The target is 14-3-3 protein beta/alpha-1-like from Ruditapes philippinarum.

Target sequence: MVVFILANNLIANASDIESKVLFLTMSGESNRHIAEIEDENKMETIELARVSYANAFDIARTALSGLNLIRLELALSYSMFYHDIMNDIDRAIEIASSELYCAIAEELDGTEYVTNDAFFQLMRVLKDKIDLWTEENDVDSR

Starting antibody Fv, numbered sequentially along each chain: VH: EVQLVQSGPELKKPGASVKVSCKASGYTLTNQIINWVRQAPGQGLEWMGWIAAAIDGKTYADDFKGRFVFSLDTSVSTAYLQISSLKAEDTAVYYCERRNRDDNWGQGTLVTVSS VL: DIQVTQSPSSLSASVGDRVTITCITSTDVKHRLNWYQQKPGKVPKLLISGATILQPGVPSRFSGSGSGTDFTLTISSLQPEDVATYYCLQIYGLILTFGQGTKVEIK

Modelled complex:
């Protein structure tokens, strides 16, 4: 519940789009971690995580470039939430793939470019997750 | 300051293979996307596809799926285009290109396929 | 794949004339279209990115306009050094497509 109170107060006072997305991502992550160890309010805590992630994702896709590091960090955290907590491999792959290939398309555009090595390392992490989850999905569907 | 330097012209017989190199000078290819573009004599530009080291990924335009293979060797900052089972219609200038703010093209490599 | 239709295929104009080249895409590509110039015997050079953004060192007589499916490159006053073939390139998504080119000559 502390994370919920912090999320509401920080969102209300956010001064820019990046801060809002970052905070909502952190709220999703915190609620996900609480849900992993909590028994009695687990489903409610999972729903809080889902709502926080969904709101972050809507804002990020609307207002941030596909080359924005905070947006790509959200893509990883949100896709992992669907894989690890929601047990929805198809949705996890969809989120990660959509965001990774949006980033590649904007890099190919050339109007904005990235010099931060962390961004490219994160792209590799997303690619590796997509490949792993695709292989998992194929085995399961046989 | 930053250059893409391609290997020299190639004269090949039908059925042979060729490997065109594209060496980056002044930077590494680890965080770059390299495009390949073909131009047959007297014809327009054709985008062939791209390769990206960062994600170990590549994409080919439909007409270039099969005999055309992109690769990278980041240890020597070099991209490669390999064409197998060469045909007369493969005669063209092949460009490598890094599209970013600076828009950087290699000088082109003429591949001629003739009996 | 997104189709790109560039027109005209060639044109001949006098020094000082306004020249207009068009590209039409089969689907909405937003502003993701570039214009290139290729002078005889030279490598292509980027003139306009994102449909309208003039690249450094490109003369101000060059301009780009349009969005969605209809795009235009304009040379407000054609100069002898503008003799070249001009290409548009759609850059929406992961598969890119060149227009067939427009050869511009002085007559």
């Amino acid at each position: 519940m502390v994370v919920f109170i912090l999320a509401n107060n920080l969102i209300a006072n956010a001064s820019d789009i990046e801060s809002k997305v970052l905070f909502l991502t952190m709220s999703g992550e915190s609620n996900r971690h609480i849900a992993e160890i909590e028994d009695e309010n687990k489903m409610e805590t999972i729903e809080l995580a889902r709502v926080s992630y969904a709101n972050a994702f809507d804002i990020a896709r609307t207002a941030l470039s596909g080359l924005n590091l905070i947006r790509l960090e959200l893509a990883l955290s949100y896709s992992m939430f669907y894989h690890d907590i929601m047990n929805d491999i198809d949705r996890a792959i969809e989120i990660a793939s959509s965001e990774l290939y949006c980033a590649i398309a904007e890099e190919l555009d050339g109007t904005e470019y990235v010099t931060n090595d962390a961004f490219f390392q994160l792209m590799r992490v997303l690619k590796d997750k997509i490949d792993l989850w695709t292989e998992e999905n194929d085995v399961d569907s046989r | 300051e930053v250059q893409l330097v391609q290997s020299g012209p190639e004269l090949k017989k039908p059925g042979a293979s060729v490997k065109v190199s594209c060496k980056a000078s002044g930077y590494t290819l680890t965080n770059q996307i390299i495009n390949w573009v073909r131009q047959a004599p007297g014809q327009g530009l054709e985008w062939m596809g791209w390769i990206a080291a960062a994600i170990d990924g590549k994409t080919y335009a439909d007409d270039f799926k099969g005999r055309f293979v992109f690769s990278l060797d980041t240890s020597v900052s070099t991209a490669y285009l390999q064409i197998s089972s060469l045909k007369a219609e493969d005669t063209a200038v092949y460009y490598c290109e890094r599209r970013n703010r600076d828009d950087n093209w290699g000088q082109g490599t003429l591949v001629t396929v003739s009996s | 794949d997104i189709q790109v239709t560039q027109s005209p295929s060639s044109l001949s104009a006098s020094v000082g004339d306004r020249v207009t080249i068009t590209c039409i895409t089969s689907t909405d590509v937003k502003h993701r279209l570039n214009w290139y110039q290729q002078k005889p015997g030279k490598v292509p050079k980027l003139l306009i990115s994102g449909a309208t953004i003039l690249q450094p060192g490109v003369p101000s007589r060059f301009s780009g306009s349009g969005s969605g499916t209809d795009f235009t490159l304009t040379i407000s006053s054609l100069q002898p050094e503008d003799v070249a073939t001009y290409y548009c390139l759609q850059i929406y998504g992961l598969i890119l497509t060149f227009g067939q080119g427009t050869k511009v000559e002085i007559k």

All structures and binding effects here are computed, and confirming them would take experiments.

## Candidate 1: VH I33R + VL L94F

VH I33R + VL L94F pushes predicted binding sharply downward. In the starting design, which is the first baseline, VH I33 in CDR-H1 rests against target E107 and L108, while VL L94 in CDR-L3 covers target Y101, I104 and A105. The mutant cannot be placed reliably. A charge or a bulkier ring may fit poorly on this largely nonpolar helical face, but neither mutation can be blamed alone.

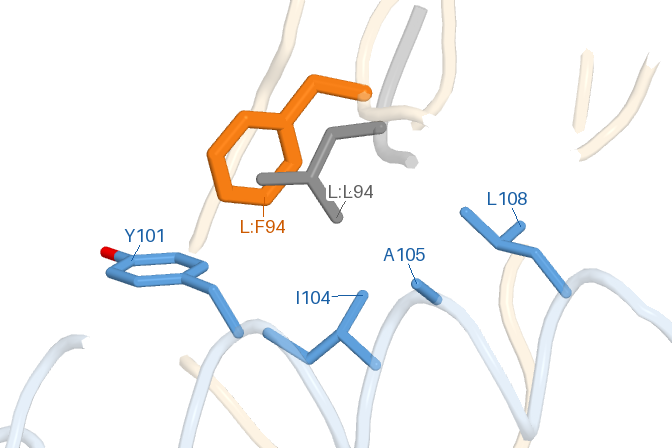
VL L94F is overlaid on the earlier pose, with the old side chain gray, the new one orange, and target Y101, I104, A105 and L108 blue. These views use one predicted model apiece and draw its polar contacts as dashes; the text follows the consensus of the predictions, so the two can differ.

## Candidate 2: VH Q32D

The computed outcome for VH Q32D, compared with the baseline, is a large gain. The CDR-H1 glutamine has no lasting target contact, and the aspartate only grazes target E107, itself acidic. These contacts do not explain the gain. VH Q32D joins the baseline.

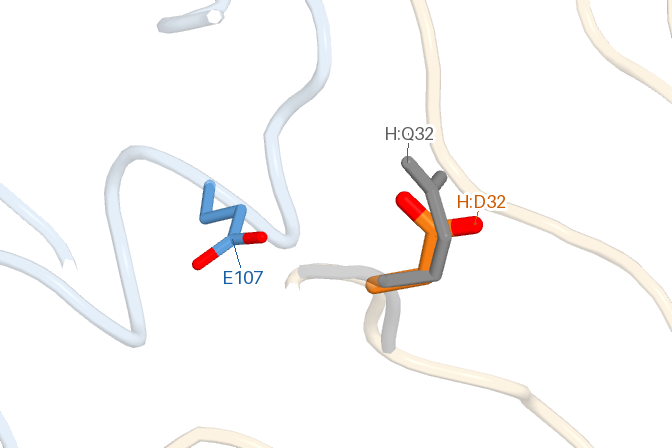
VH Q32D is shown with target E107.

## Candidate 3: VH I55V + VH R99Q

Adding VH I55V + VH R99Q is expected to make binding much weaker. In the baseline, VH I55 in CDR-H2 lies against target I104, M123 and K127. VH R99 in CDR-H3 leans on target L108 and hydrogen-bonds to the target backbone at L108 and D109. Glutamine may lack the reach for those bonds, though without a dependable pose or separate mutations the cause stays open. Neither is kept.

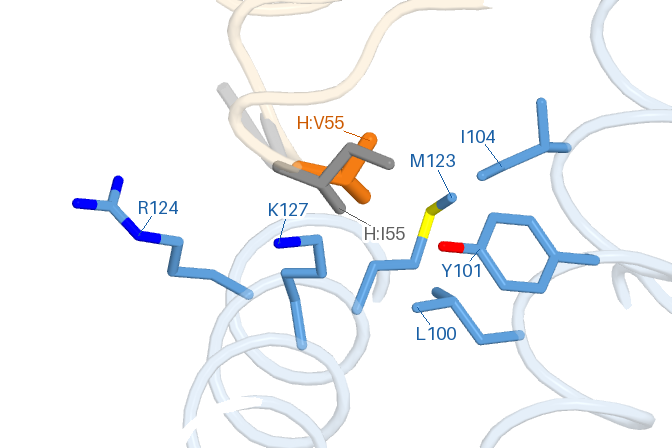
VH I55V is shown among target residues including I104, M123 and K127.

## Candidate 4: VH A54L + VH I55W

After VH A54L + VH I55W, the binder shows a large loss in predicted affinity. These CDR-H2 neighbors normally meet adjacent surfaces, the alanine at target F120 and the isoleucine at target I104, M123 and K127. Enlarging both may crowd the loop against the helices, although no trustworthy arrangement emerges to show it. The baseline stands.

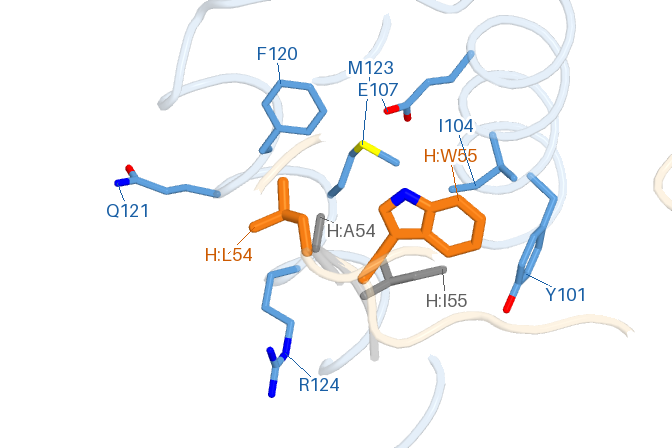
VH A54L + VH I55W is overlaid on the earlier pose near target I104, F120, M123 and R124.

## Candidate 5: VH N31V

Relative to the baseline, VH N31V is predicted to disfavor complex formation. The CDR-H1 asparagine contacts target F120 and hydrogen-bonds to target D117. Valine keeps the ring contact but has no polar group for the bond, and VH R99 also loses its hydrogen bond to the target D109 backbone. These polar losses plausibly account for the decline, and asparagine stays.

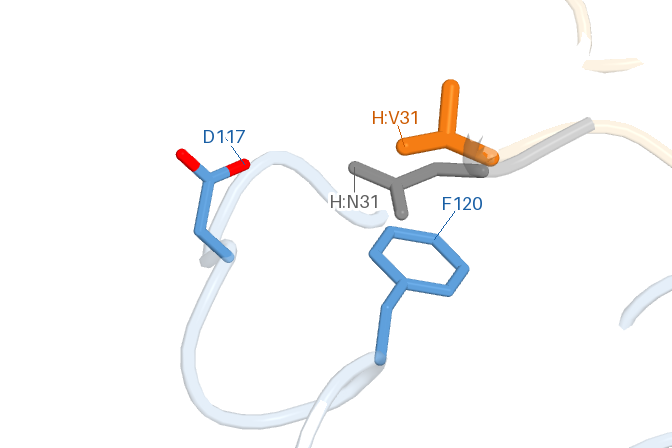
VH N31V is shown with target D117 and F120.

## Candidate 6: VH I33E + VH W50L

With VH I33E + VH W50L, the binder is expected to bind far less avidly. Baseline VH I33 touches target I104, E107 and L108, and VH W50 in CDR-H2 shares target I104 and L108. The mutant's placement is uncertain. Glutamate could repel target E107, while leucine offers less surface than tryptophan, so either may contribute. Both are discarded.

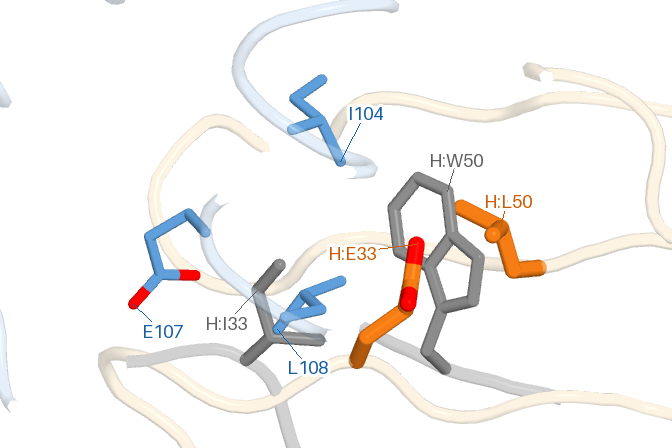
VH I33E + VH W50L is shown with target I104, E107 and L108.

## Candidate 7: VH A52Y + VH A54V

VH A52Y + VH A54V pushes modelled binding upward. In CDR-H2, VH A52 hardly reaches target I104, whereas tyrosine lies against target I104 and E107 and hydrogen-bonds to the latter. VH V54 retains alanine's contact with target F120.

Elsewhere, VH D56 gains a salt bridge to target R124, VL R32 settles against target E106, and VL N34 hydrogen-bonds to the target D109 backbone. VH I33 gives up target I104, and VL L94 gives up target A105. Tyrosine's combination of ring and hydroxyl is an appealing explanation, but its effect is not isolated here. Both mutations enter the baseline.

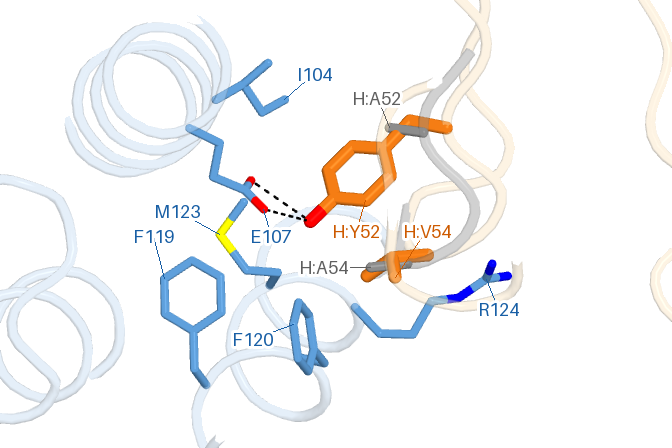
VH A52Y + VH A54V is shown near target I104, E107, F120 and R124.

## Candidate 8: VH R101Y + VL R32H

Against the baseline, the predicted outcome for VH R101Y + VL R32H is a wash. In CDR-H3, arginine rests on target Y113, which tyrosine merely brushes. In CDR-L1, histidine exchanges arginine's packing and salt bridge with target E106 for packing and a hydrogen bond with target D109. VL N34 loses its bond to the target D109 backbone. Gains and losses may cancel, and the baseline is unchanged.

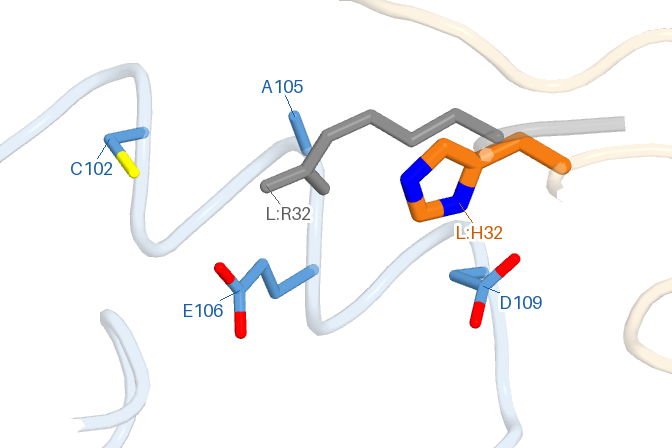
VL R32H is shown with target C102, A105, E106 and D109.

## Candidate 9: VH V54R + VH D56T

Adding VH V54R + VH D56T is predicted to make binding much weaker. The new CDR-H2 arginine keeps the contact with target F120, adding a salt bridge to target D117 and a backbone-mediated hydrogen bond with target R124. Threonine, however, forfeits aspartate's salt bridge to target R124 and scarcely reaches it.

The binder also shifts. VH K58 and VH R101 gain hydrogen bonds, but VH N31, VH I33 and VH W50 lose their packing on target F120, E107 and L108, respectively. The new polar contacts apparently cannot repay these losses, and the pair is dropped.

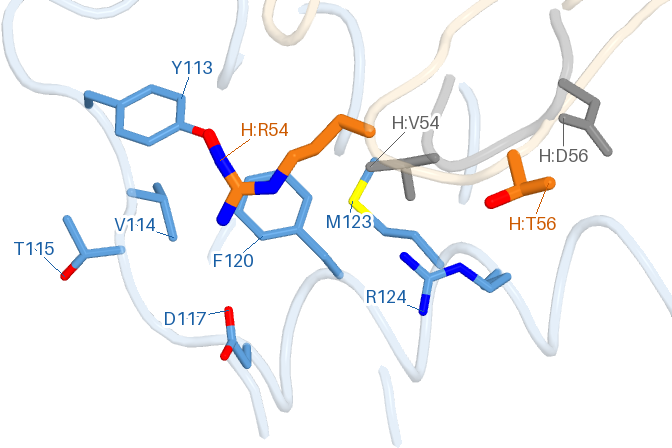
VH V54R + VH D56T is shown near target D117, F120 and R124.

## Candidate 10: VH I55L

Relative to the baseline, VH I55L disfavors the modelled complex. Isoleucine now contacts target I104 and K127, and leucine extends this to target L100 and M123. The wider contact does not explain the loss, although branching nearer the backbone may suit this loop better. Isoleucine remains.

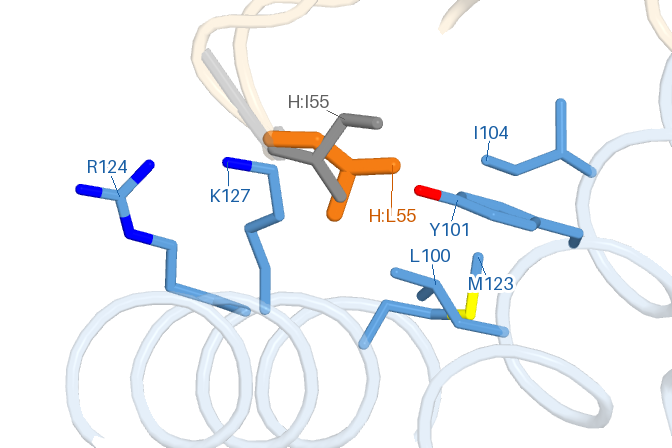
VH I55L is shown near target L100, I104, M123 and K127.

## Candidate 11: VL G93S

With VL G93S, the binder is expected to bind much as before. The CDR-L3 glycine skims target A105 and L108, and serine makes no persistent contact. Its hydroxyl seems to find no target partner, and glycine is retained.

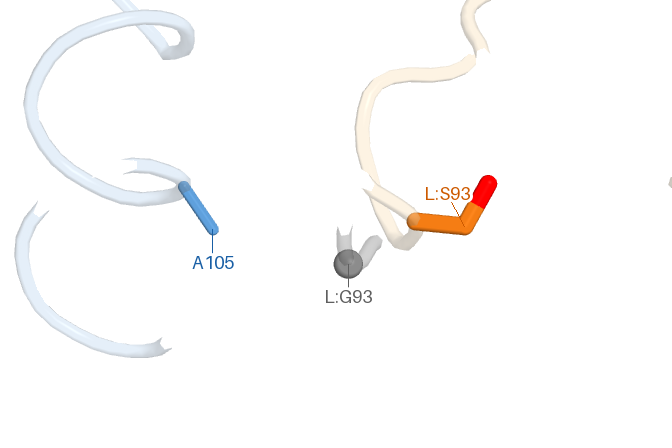
VL G93S is shown with target A105.

## Candidate 12: VH Y52R

VH Y52R pushes computed binding steeply downward. Arginine forms a salt bridge with target E107 and reaches target M123, but gives up tyrosine's packing against target I104 and E107. This suggests that a ring fitted against the helix matters more here than a complementary charge. Tyrosine stays.

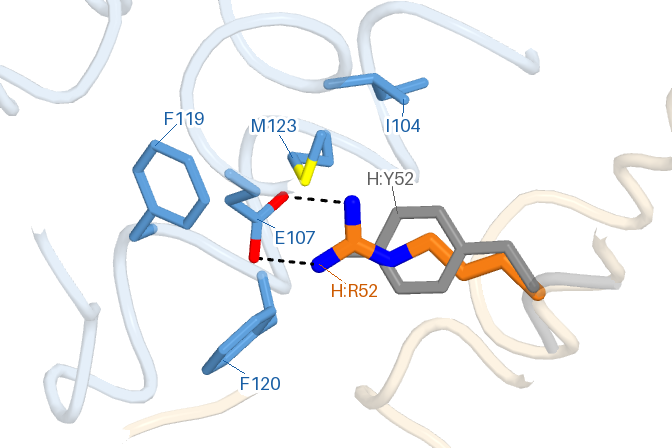
VH Y52R is shown near target I104, E107 and M123.

## Candidate 13: VH I55V

The predicted outcome for VH I55V alone is roughly a tie with the baseline. Valine keeps target I104 and K127, adds target L100, and makes a backbone-mediated hydrogen bond with target K127. VL R32 also gains a salt bridge to target D109, yet there is no clear benefit and the mutation is not adopted.

Valine shares isoleucine's beta branching, which may explain why it is tolerated better than leucine. The result also points toward VH R99Q as the main liability in candidate 3, though the baseline has since changed.

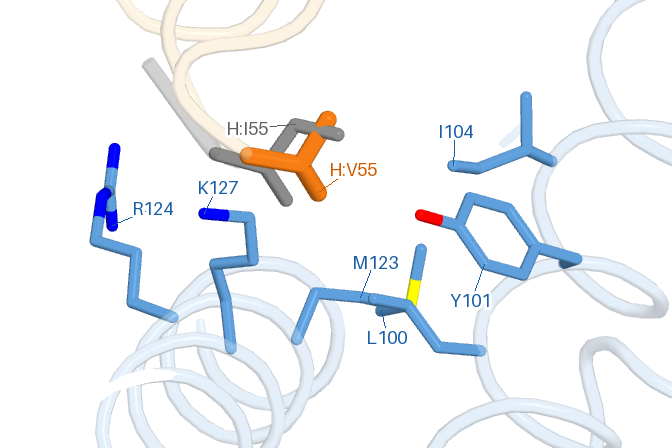
VH I55V is shown near target L100, I104 and K127.

## Candidate 14: VL R32L

Adding VL R32L is expected to make binding tighter. This CDR-L1 position surrenders its packing and salt bridge with target E106 and instead lies against target A105 and D109. VL H31 picks up a hydrogen bond to target E106, framework residue VL S49 meets target D109, and VH R101 gains a backbone-mediated hydrogen bond with target Y113. A compact nonpolar side chain may sit better against the helix while its neighbor satisfies the glutamate. The mutation is kept.

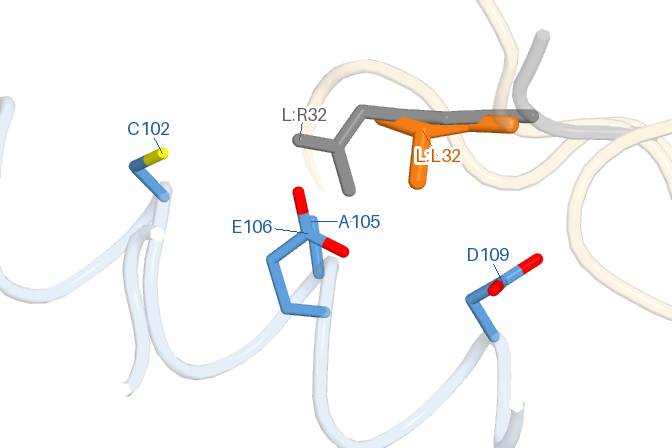
VL R32L is shown with target C102, A105, E106 and D109.

## The resulting design

The best design overall is candidate 14, carrying VH Q32D + VH A52Y + VH A54V + VL R32L. Its predicted binding is far better than that of the starting design, and its interface is modelled with confidence.

Final sequence: VH: EVQLVQSGPELKKPGASVKVSCKASGYTLTNDIINWVRQAPGQGLEWMGWIYAVIDGKTYADDFKGRFVFSLDTSVSTAYLQISSLKAEDTAVYYCERRNRDDNWGQGTLVTVSS VL: DIQVTQSPSSLSASVGDRVTITCITSTDVKHLLNWYQQKPGKVPKLLISGATILQPGVPSRFSGSGSGTDFTLTISSLQPEDVATYYCLQIYGLILTFGQGTKVEIK

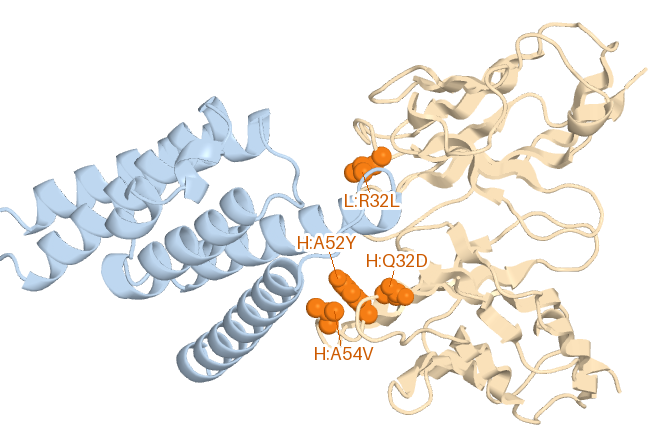
The whole final complex shows the target in pale blue and the binder in pale orange, with side chains that differ from the start as orange spheres.

The predictions favor nonpolar coverage of the target helix from Y101 to D109, supplied by VH I33, VH W50, VL L32, VL I91 and VL L94. VH Y52 adds a ring that also hydrogen-bonds to target E107. Toward target F120, M123 and K127, they favor a small nonpolar residue at VH 54 and a beta-branched one at VH 55.

Around this core, the favored design keeps VH R99 on the target L108 backbone and VH D56 paired with target R124. VL H31, VL N34, VL S49 and VL G50 supply hydrogen bonds across target E106, D109 and T111. Asparagine is preferred over valine at VH 31, and aspartate over glutamine at VH 32, the latter for unclear reasons.

The predictions argue against leucine at VH 55 and against trading the VH 52 ring for a salt bridge. Less certainly, because these mutations come in pairs, they discourage charge at VH 33, bulk at VH 54, VH 55 or VL 94, and replacing VH W50, VH D56 or VH R99. On this surface, added contacts seem to count for little when they come at the expense of a good fit against the helices.